Interviewer: The surface this minibinder covers on the bacterial endoribonuclease YbeY is made of strands, a helical stretch and nearby loops.

The target sequence is MATILLTEKTPLGLAAGAVDHLLREALRLLGADHEVSVTAVGEAEMAELNRSYRGLEGATDVLSFALNEGEGGGVGDYWLGDIVVCPAVAARHAHEAKRPVAEEVRWVLIHGLLHLLGYDHERDAAAARLMREKEQWLLHQITTA

The starting binder is SQEEEDALVRSFIDKLVAKIGQYVEEIGMSEEEFNEFSAKYAELVDLAINGDLEAMSSEQLREIQDALLKVGYALMGKRMPKREAEAAQ

The predicted pose of the binder on its target:
């Protein structure tokens, strides 16, 4: 059974248990049984992380930190990684897309999870389409609770 | 429960320490370089490596977790030249 460790330094804006439900169901549907950390941060902290991690300025909506290399694939040690979300940036993107903020946050979480599982939308157009299709499929399958 | 959550955090801390050690070796960072790199979080990093996590409060565990994540993310930045695209824009 998948394990979700949630740290909300700023609110995600989802109901209690919603992050856990979303990511457990997504991992189940993907046939994965991993441990995942989710950390919600403010814009200033995200901007610092984005600069440190990617060398880019400004906050982004999500960063994924993969922990599962080499020994990480071994028995009993299945922390997949950490998904860092900035709800403030996600909310701006939701407004621009004319979409409810909660729907955007759910999408951002799924996007981060697929990244931890090795999906790569930057490799080429086919990879980007595959990842987008998987995101849409998961979000359709997992109803809001 | 709080004890179940604390156990998960302790497990995650142990894995973060191991991963950070891996990255330090992989990049070829010396002990002195790592100490300077992580100086802002030196006490928390020391507690993570040498302290008794079972004796720590929930708040101490979360502070340690946060420090290790920040150190880990910065170390990954030194390894990963590729940028992750934004989800919606």
């Amino acid at each position: 059974m998948a394990t979700i460790l949630l740290t909300e330094k700023t609110p995600l804006g989802l109901a209690a248990g919603a992050v856990d439900h979303l990511l457990r169901e997504a991992l189940r549907l993907l046939g994965a049984d991993h441990e995942v950390s989710v950390t919600a941060v403010g814009e200033a902290e995200m901007a610092e992380l984005n600069r440190s991690y990617r060398g880019l300025e400004g906050a982004t909506d999500v960063l994924s930190f993969a922990l599962n290399e080499g020994e990480g694939g071994g028995v009993g040690d299945y922390w997949l990684g950490d998904i860092v979300v900035c709800p403030a940036v996600a909310a701006r993107h939701a407004h621009e897309a004319k979409r409810p903020v909660a729907e955007e946050v759910r999408w951002v979480l799924i996007h981060g999870l697929l990244h931890l599982l090795g999906y790569d939308h930057e490799r080429d157009a086919a990879a980007a389409r595959l990842m987008r299709e998987k995101e849409q499929w998961l979000l359709h399958q997992i109803t809001t609770a | 429960s709080q004890e179940e959550e604390d156990a998960l955090v302790r497990s995650f801390i142990d894995k973060l320490v191991a991963k950070i050690g891996q990255y330090v070796e992989e990049i070829g960072m010396s002990e002195e370089e790592f100490n300077e790199f992580s100086a802002k979080y030196a006490e928390l990093v020391d507690l993570a490596i040498n302290g008794d996590l079972e004796a720590m409060s929930s708040e101490q565990l979360r502070e340690i977790q946060d420090a290790l994540l920040k150190v880990g993310y910065a170390l990954m930045g030194k390894r990963m030249p590729k940028r992750e695209a934004e989800a919606a824009q």

How do they meet?

Designer: The binder's first helix lies against the target's Leu5, Ser37, Leu67 and Trp79. Its fourth helix reaches Thr7, Glu45, Leu49, Tyr53, Phe65 and Asp82. All structures and outcomes here are computed predictions, with nothing measured. The residues being changed are always the binder's, and the partners they touch are the target's.

Interviewer: The first variant has arginine in place of Lys82 and valine in place of Ala87, both in the fifth helix.

Designer: Lys82 has no regular partner, while Ala87 makes a backbone hydrogen bond with Asp61. The variant ranks about the same as the start, which is kept. Neither new residue holds a contact, so that bond seems dispensable.

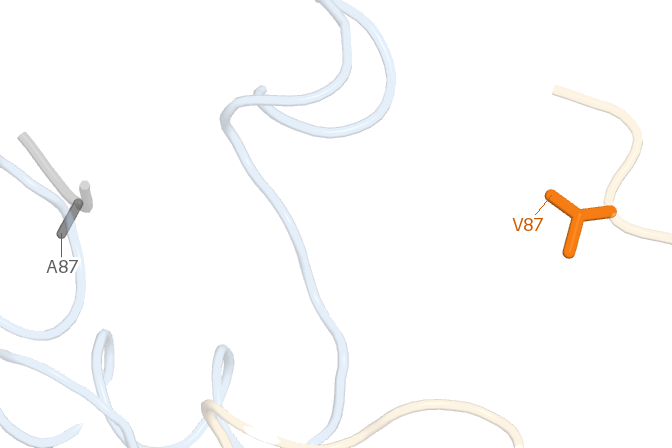
Valine in place of Ala87, with no target residue near enough to draw; close-ups show old side chains in gray, new ones in orange and target residues in blue. Here and below, any dashes link polar atoms that lie close in one sampled model; the text goes by what most predictions agree on, which may be fewer bonds.

Interviewer: What about alanine in place of Gln65, in the fourth helix?

Designer: Gln65 hydrogen-bonds to Thr7, on a target strand. This variant ranks worse. Alanine cannot make that bond, the binder shifts, and its first helix loses some contact with Leu5 and Leu67. The polar link probably helps hold the binder in position.

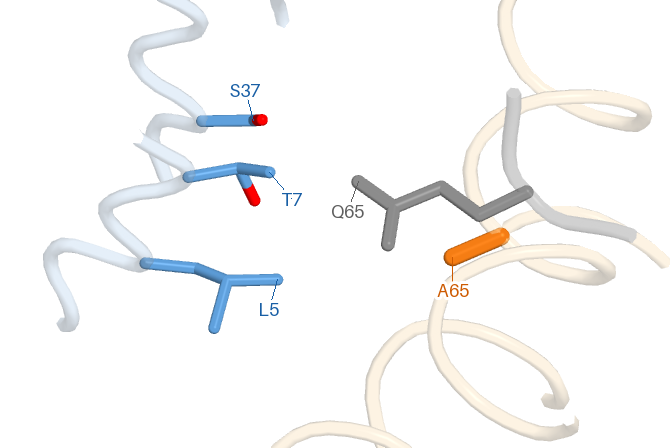
Alanine in place of Gln65, with the target's Leu5, Thr7 and Ser37.

Interviewer: And lysine in place of Ala74, further along that helix?

Designer: Ala74 makes no lasting contact, and the ranking hardly moves. The lysine only grazes Tyr53, suggesting a position at the rim with room to spare.

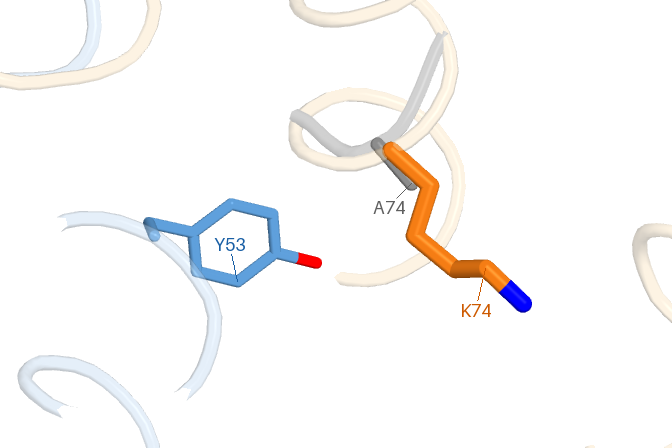
Lysine in place of Ala74, with the target's Tyr53.

Interviewer: Next come glutamine in place of Phe12 and tryptophan in place of Arg83.

Designer: Phe12, in the first helix, rests against Leu5, Ser37 and Trp79; Arg83 has no consistent partner. The pair ranks worse. Glutamine keeps Leu5 and Trp79 but loses Ser37, and the tryptophan merely brushes Tyr53 and Arg54. Losing an aromatic ring on a largely hydrophobic patch is a plausible cause, though the changes aren't separated.

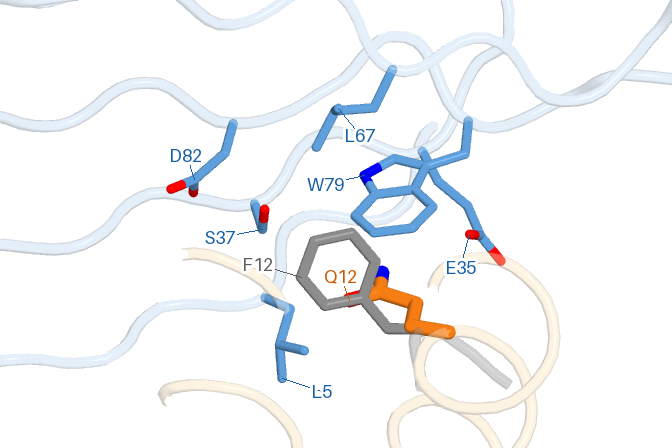
Glutamine in place of Phe12, with target residues including Leu5, Ser37 and Trp79.

Interviewer: What happens with aspartate in place of Phe12, alone?

Designer: The same ring leaves Leu5, Ser37 and Trp79, and the design ranks far worse. The prediction no longer places the binder reliably. A short, charged side chain would presumably fill little of that space and be costly to pull out of water.

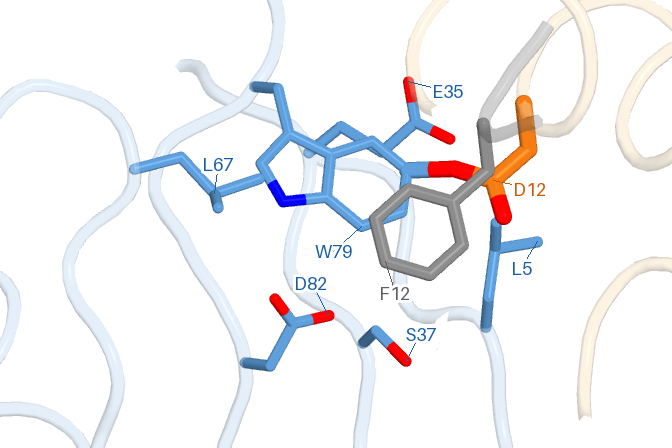
Aspartate in place of Phe12, with target residues including Leu5, Trp79 and Asp82.

Interviewer: How about aspartate in place of Tyr23 with glutamine in place of Met80?

Designer: Tyr23, in the first helix, lightly touches Ala66 and Glu69, while Met80 sits in a loop without a partner. The variant ranks about level. Aspartate makes no contact and glutamine just skims Glu69, so both positions look peripheral in this pose.

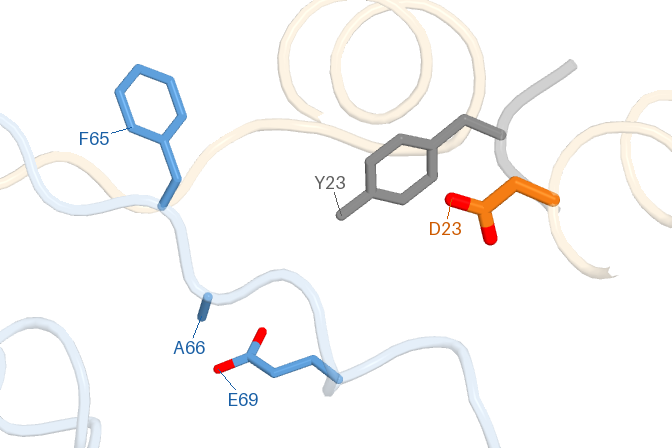
Aspartate in place of Tyr23, with the target's Phe65, Ala66 and Glu69.

Interviewer: Take tyrosine in place of Leu69 and methionine in place of Ala74.

Designer: Leu69, in the fourth helix, leans on Asp82, and Ala74 is free. Together the changes rank worse. Tyrosine reaches Ser37 and Leu67 as well as Asp82, while methionine finds nothing. The added contacts don't explain the drop, although the larger ring may fit awkwardly.

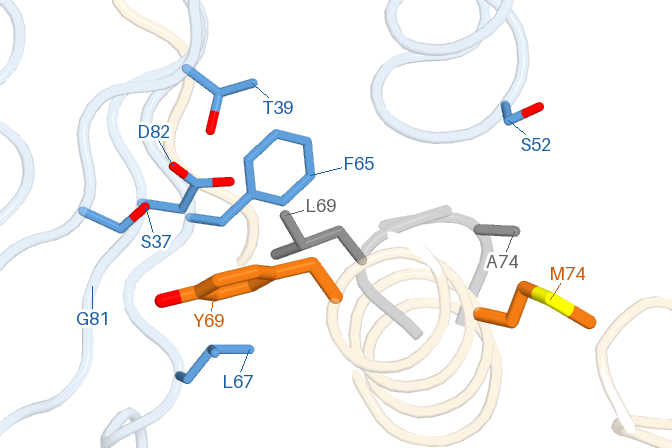
Tyrosine in place of Leu69 and methionine in place of Ala74, with target residues including Ser37, Leu67 and Asp82.

Interviewer: In the fifth helix, what about glutamine in place of Glu84 and lysine in place of Glu86?

Designer: Glu84 has glancing contacts with Tyr53, Arg54, Leu63, Ser64 and His115, and Glu86 with Thr60 and Asp61. The result ranks worse. Neither replacement holds a contact, and the binder's Lys19 leaves Leu67. Removing negative charge may matter, but such faint contacts give no firm explanation.

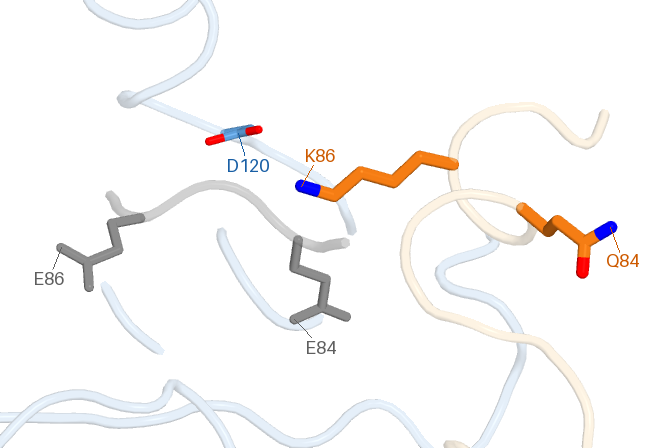
Lysine in place of Glu86 and glutamine in place of Glu84, with the target's Asp120.

Interviewer: And just histidine in place of Glu84?

Designer: Glu84 has only those faint contacts around Ser64, and the ranking is essentially unchanged. Histidine brushes Ser64, Phe65 and His115. Apparently this position doesn't need its negative charge.

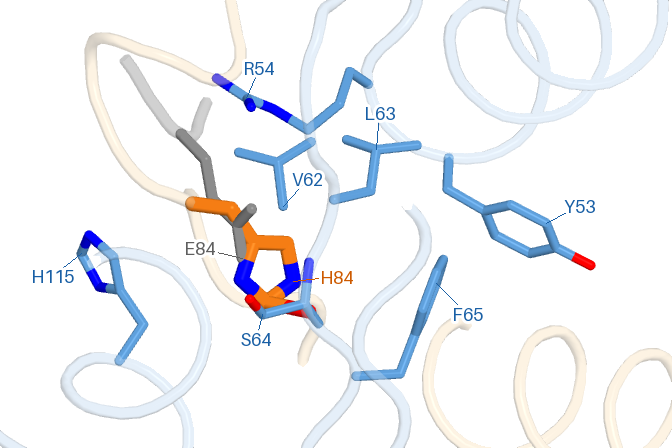
Histidine in place of Glu84, with target residues including Ser64, Phe65 and His115.

Interviewer: What does glutamate in place of Phe12 do?

Designer: It removes the ring lying on Leu5, Ser37 and Trp79, and ranks far worse. No dependable binding pose emerges. Being longer than aspartate doesn't help, which suggests this patch poorly tolerates an acid replacing the ring.

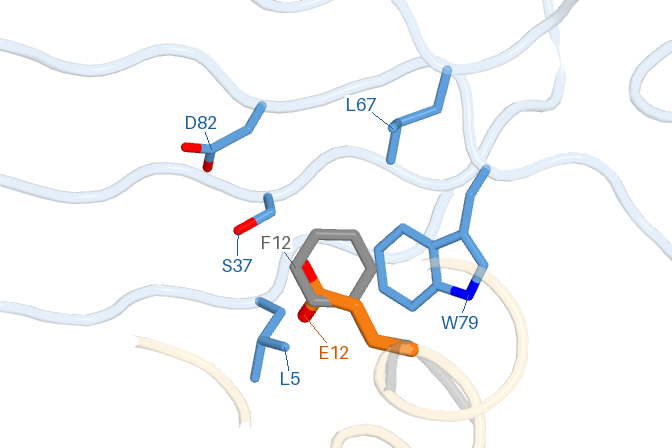
Glutamate in place of Phe12, overlaid on the earlier pose with target residues including Leu5, Ser37 and Trp79.

Interviewer: And tyrosine in place of Glu84?

Designer: The glutamate only skirts Tyr53, Ser64 and their neighbours. This variant ranks about the same, so the start remains the best design so far. Tyrosine does settle against Tyr53 and Phe65, but extra aromatic contact from this position seems to add little.

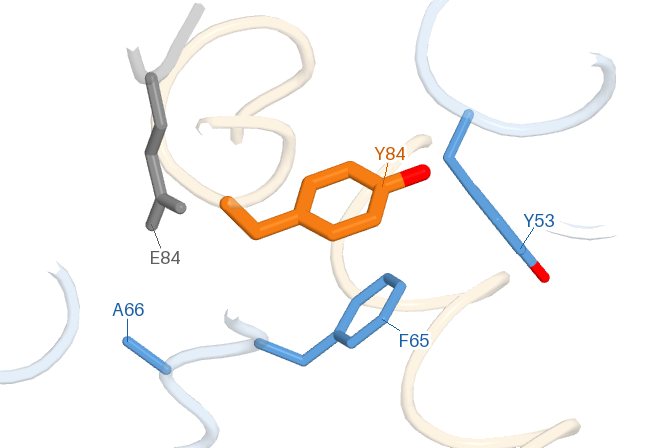
Tyrosine in place of Glu84, with the target's Tyr53, Phe65 and Ala66.

Interviewer: Back in the fourth helix, there is leucine in place of Gly77.

Designer: Gly77 is only just in touch with Tyr53. Again the ranking stays level. Leucine lies against that ring, and the fifth helix gains contacts with Phe65 and Arg54. The site evidently has room, though the contacts don't say why filling it brings no gain.

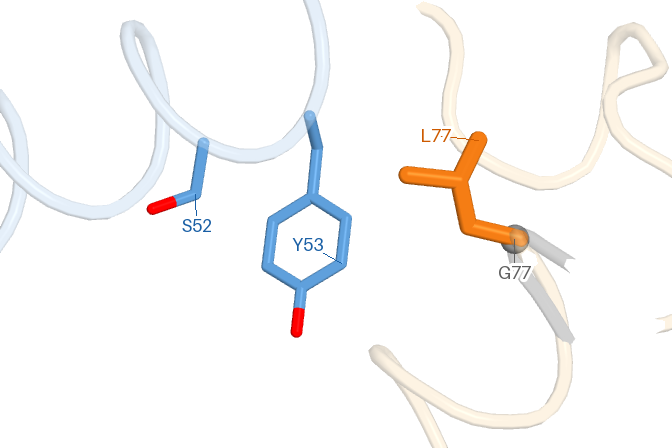
Leucine in place of Gly77, with the target's Ser52 and Tyr53.

Interviewer: What about histidine in place of Lys70?

Designer: Lys70 lies against Glu45 and Leu49 on the target's helix. It forms a salt bridge with Glu45 but also sits near the positive Lys9. The variant ranks far better and becomes the best design so far. Histidine keeps the packing and hydrogen-bonds to Glu45. The pose shifts, and the binder's Tyr73 gains contact with Ser64 and a hydrogen bond to the backbone of Phe65. A mostly neutral ring probably satisfies Glu45 without repelling Lys9.

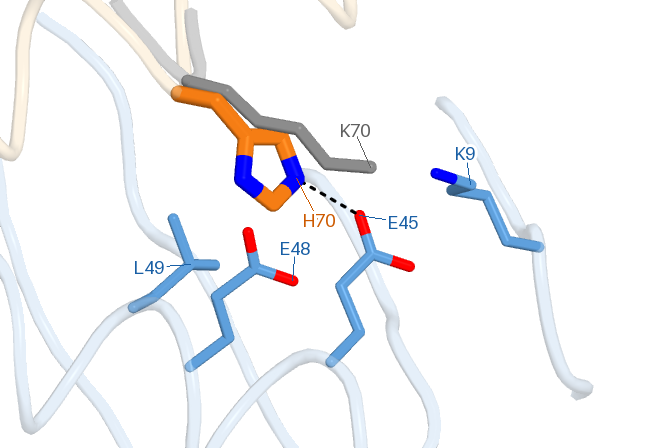
Histidine in place of Lys70, with the target's Lys9, Glu45, Glu48 and Leu49.

Interviewer: Building on that, consider leucine in place of Lys19 and histidine in place of Lys40.

Designer: Lys19, in the first helix, touches Leu67, and Lys40, in a loop, now has a salt bridge with Glu48. This pair ranks worse. Leucine meets Leu67, Asn68 and Val75, but the salt bridge goes. The binder also moves, pulling its Ser11 and Phe12 off Trp79. Either change could be responsible.

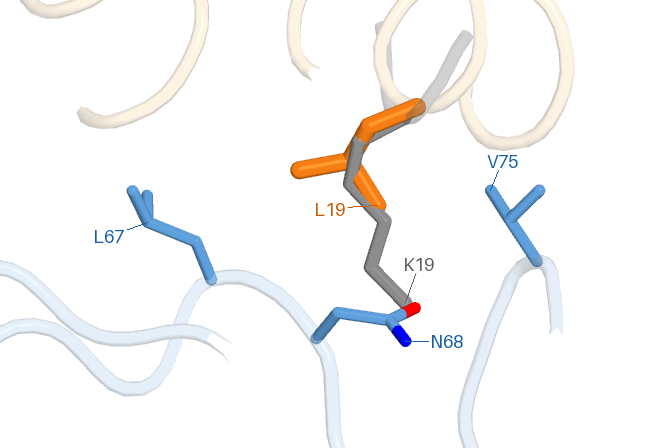
Leucine in place of Lys19, with the target's Leu67, Asn68 and Val75.

Interviewer: How do asparagine in place of Leu69 and threonine in place of Ala74 fare?

Designer: Leu69 still rests on Asp82, and Ala74 now grazes Ser52. The variant ranks far worse. Asparagine makes only faint contact with Thr39 and Asp82, and threonine stays marginal. The pose shifts and the binder's Gln65 loses its bond to Thr7. Leucine's size and shape may suit this spot, but both of its replacements come with a change at Ala74, so that is uncertain.

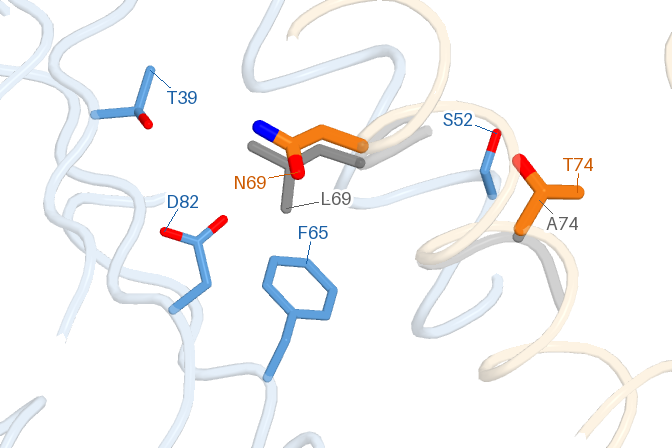
Asparagine in place of Leu69 and threonine in place of Ala74, with the target's Thr39, Ser52, Phe65 and Asp82.

Interviewer: Then lysine in place of Tyr41 and glutamine in place of Tyr73?

Designer: Tyr41, in a loop, just reaches Glu48. Tyr73 nestles among Leu49, Tyr53, Leu63, Ser64, Phe65 and Val84, hydrogen-bonding to Asp82 and to the backbones of Phe65 and Asp82. With both replaced, the design ranks far worse. Lysine has no partner. Glutamine retains Leu49, Phe65 and a bond to Asp82, but loses the rest. The missing Tyr73 is the likelier cause, since tyrosine offers both a broad ring and a hydroxyl, though it isn't changed alone.

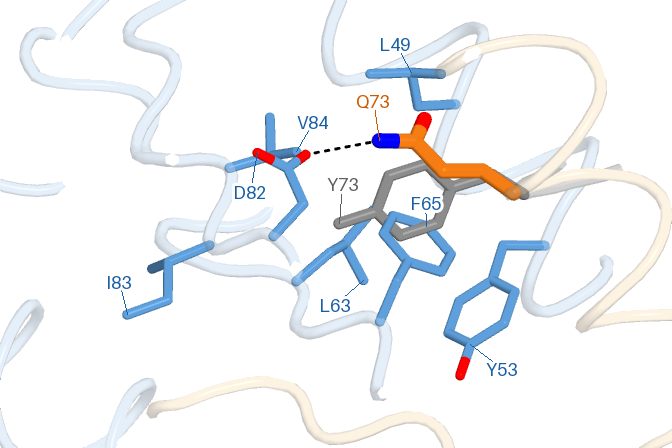
Glutamine in place of Tyr73, with target residues including Leu49, Tyr53, Phe65 and Asp82.

Interviewer: What about arginine in place of Glu4 and glutamine in place of Met76?

Designer: Glu4, early in the first helix, has no partner. Met76, in the fourth, lies against Tyr53 and Phe65. The variant ranks better and takes over as the best design so far. Arginine only brushes Thr3. Glutamine keeps both aromatic contacts and adds hydrogen bonds to Tyr53 and the backbone of Ser64. A similarly sized side chain with a polar tip plausibly suits that site, though arginine may contribute too.

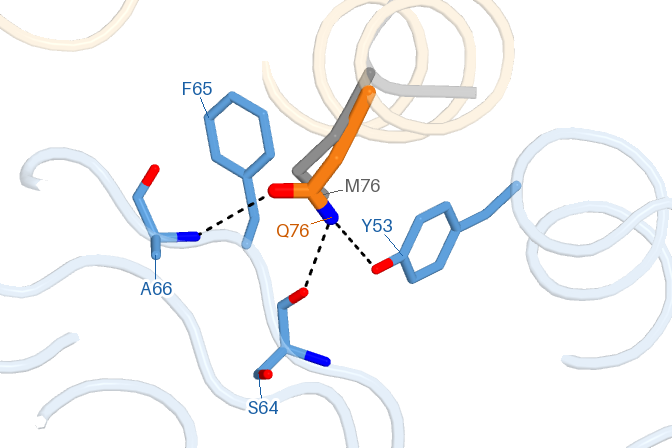
Glutamine in place of Met76, with the target's Tyr53, Ser64, Phe65 and Ala66.

Interviewer: On that design, what does glutamate in place of Lys19 do?

Designer: Lys19 now stretches across Phe65, Leu67 and Val75 and hydrogen-bonds to the backbone of Glu69. The reversed charge ranks far worse. Glutamate touches Leu67, Asn68 and Trp79, the binder shifts, and its Leu8 and Ser11 lose Trp79. Lysine probably fits because it combines a long nonpolar stem with a hydrogen-bond donor, a combination neither glutamate nor leucine offers.

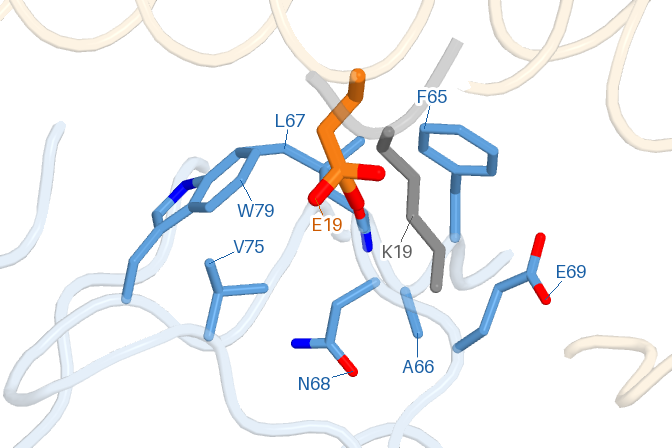
Glutamate in place of Lys19, with target residues including Phe65, Leu67, Glu69 and Val75.

Interviewer: And arginine in place of Glu5 with lysine in place of Gln65?

Designer: Glu5 skims Leu5, and Gln65 bonds to Thr7. The variant ranks about the same and isn't carried forward. Arginine lies against Leu5 and bonds to the backbone of Leu6, while the binder's Arg62 lets go of Thr7, so gains and losses may cancel. Unlike alanine, lysine preserves the bond from position 65.

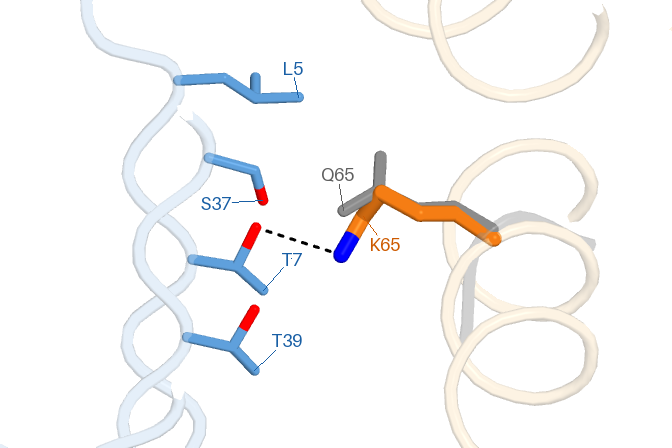
Lysine in place of Gln65, with the target's Leu5, Thr7, Ser37 and Thr39.

Interviewer: Which design is best overall?

Designer: The one with arginine in place of Glu4, histidine in place of Lys70 and glutamine in place of Met76. It ranks far better than the start, and its interface is predicted with confidence.

Its sequence is SQEREDALVRSFIDKLVAKIGQYVEEIGMSEEEFNEFSAKYAELVDLAINGDLEAMSSEQLREIQDALLHVGYALQGKRMPKREAEAAQ

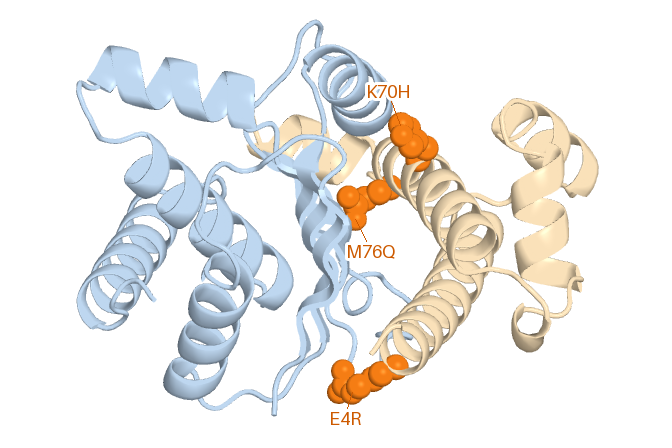
The final complex, with the target in pale blue, the binder in pale orange and side chains that differ from the start as orange spheres.

Interviewer: So what does this target want from a binder?

Designer: The predictions favor two helices, each anchored by an aromatic ring. In the first helix, Phe12 covers the target's Leu5 and Trp79, while Lys19 spans the neighbouring hydrophobic residues and bonds to the backbone. In the fourth, Tyr73 fills the space by Leu49 and Phe65 and bonds to Asp82.

Around these, the predictions favor well-placed hydrogen bonds: a long polar side chain at binder position 65 for Thr7, histidine at 70 for Glu45, and probably glutamine at 76 for Tyr53 and Ser64. Leucine is the safer choice at 69. They disfavor acids at 12 and 19, alanine at 65 and, apparently, positive charge at 70 beside the target's Lys9. Extra bulk at rim positions such as 77 and 84 adds contacts with no predicted benefit.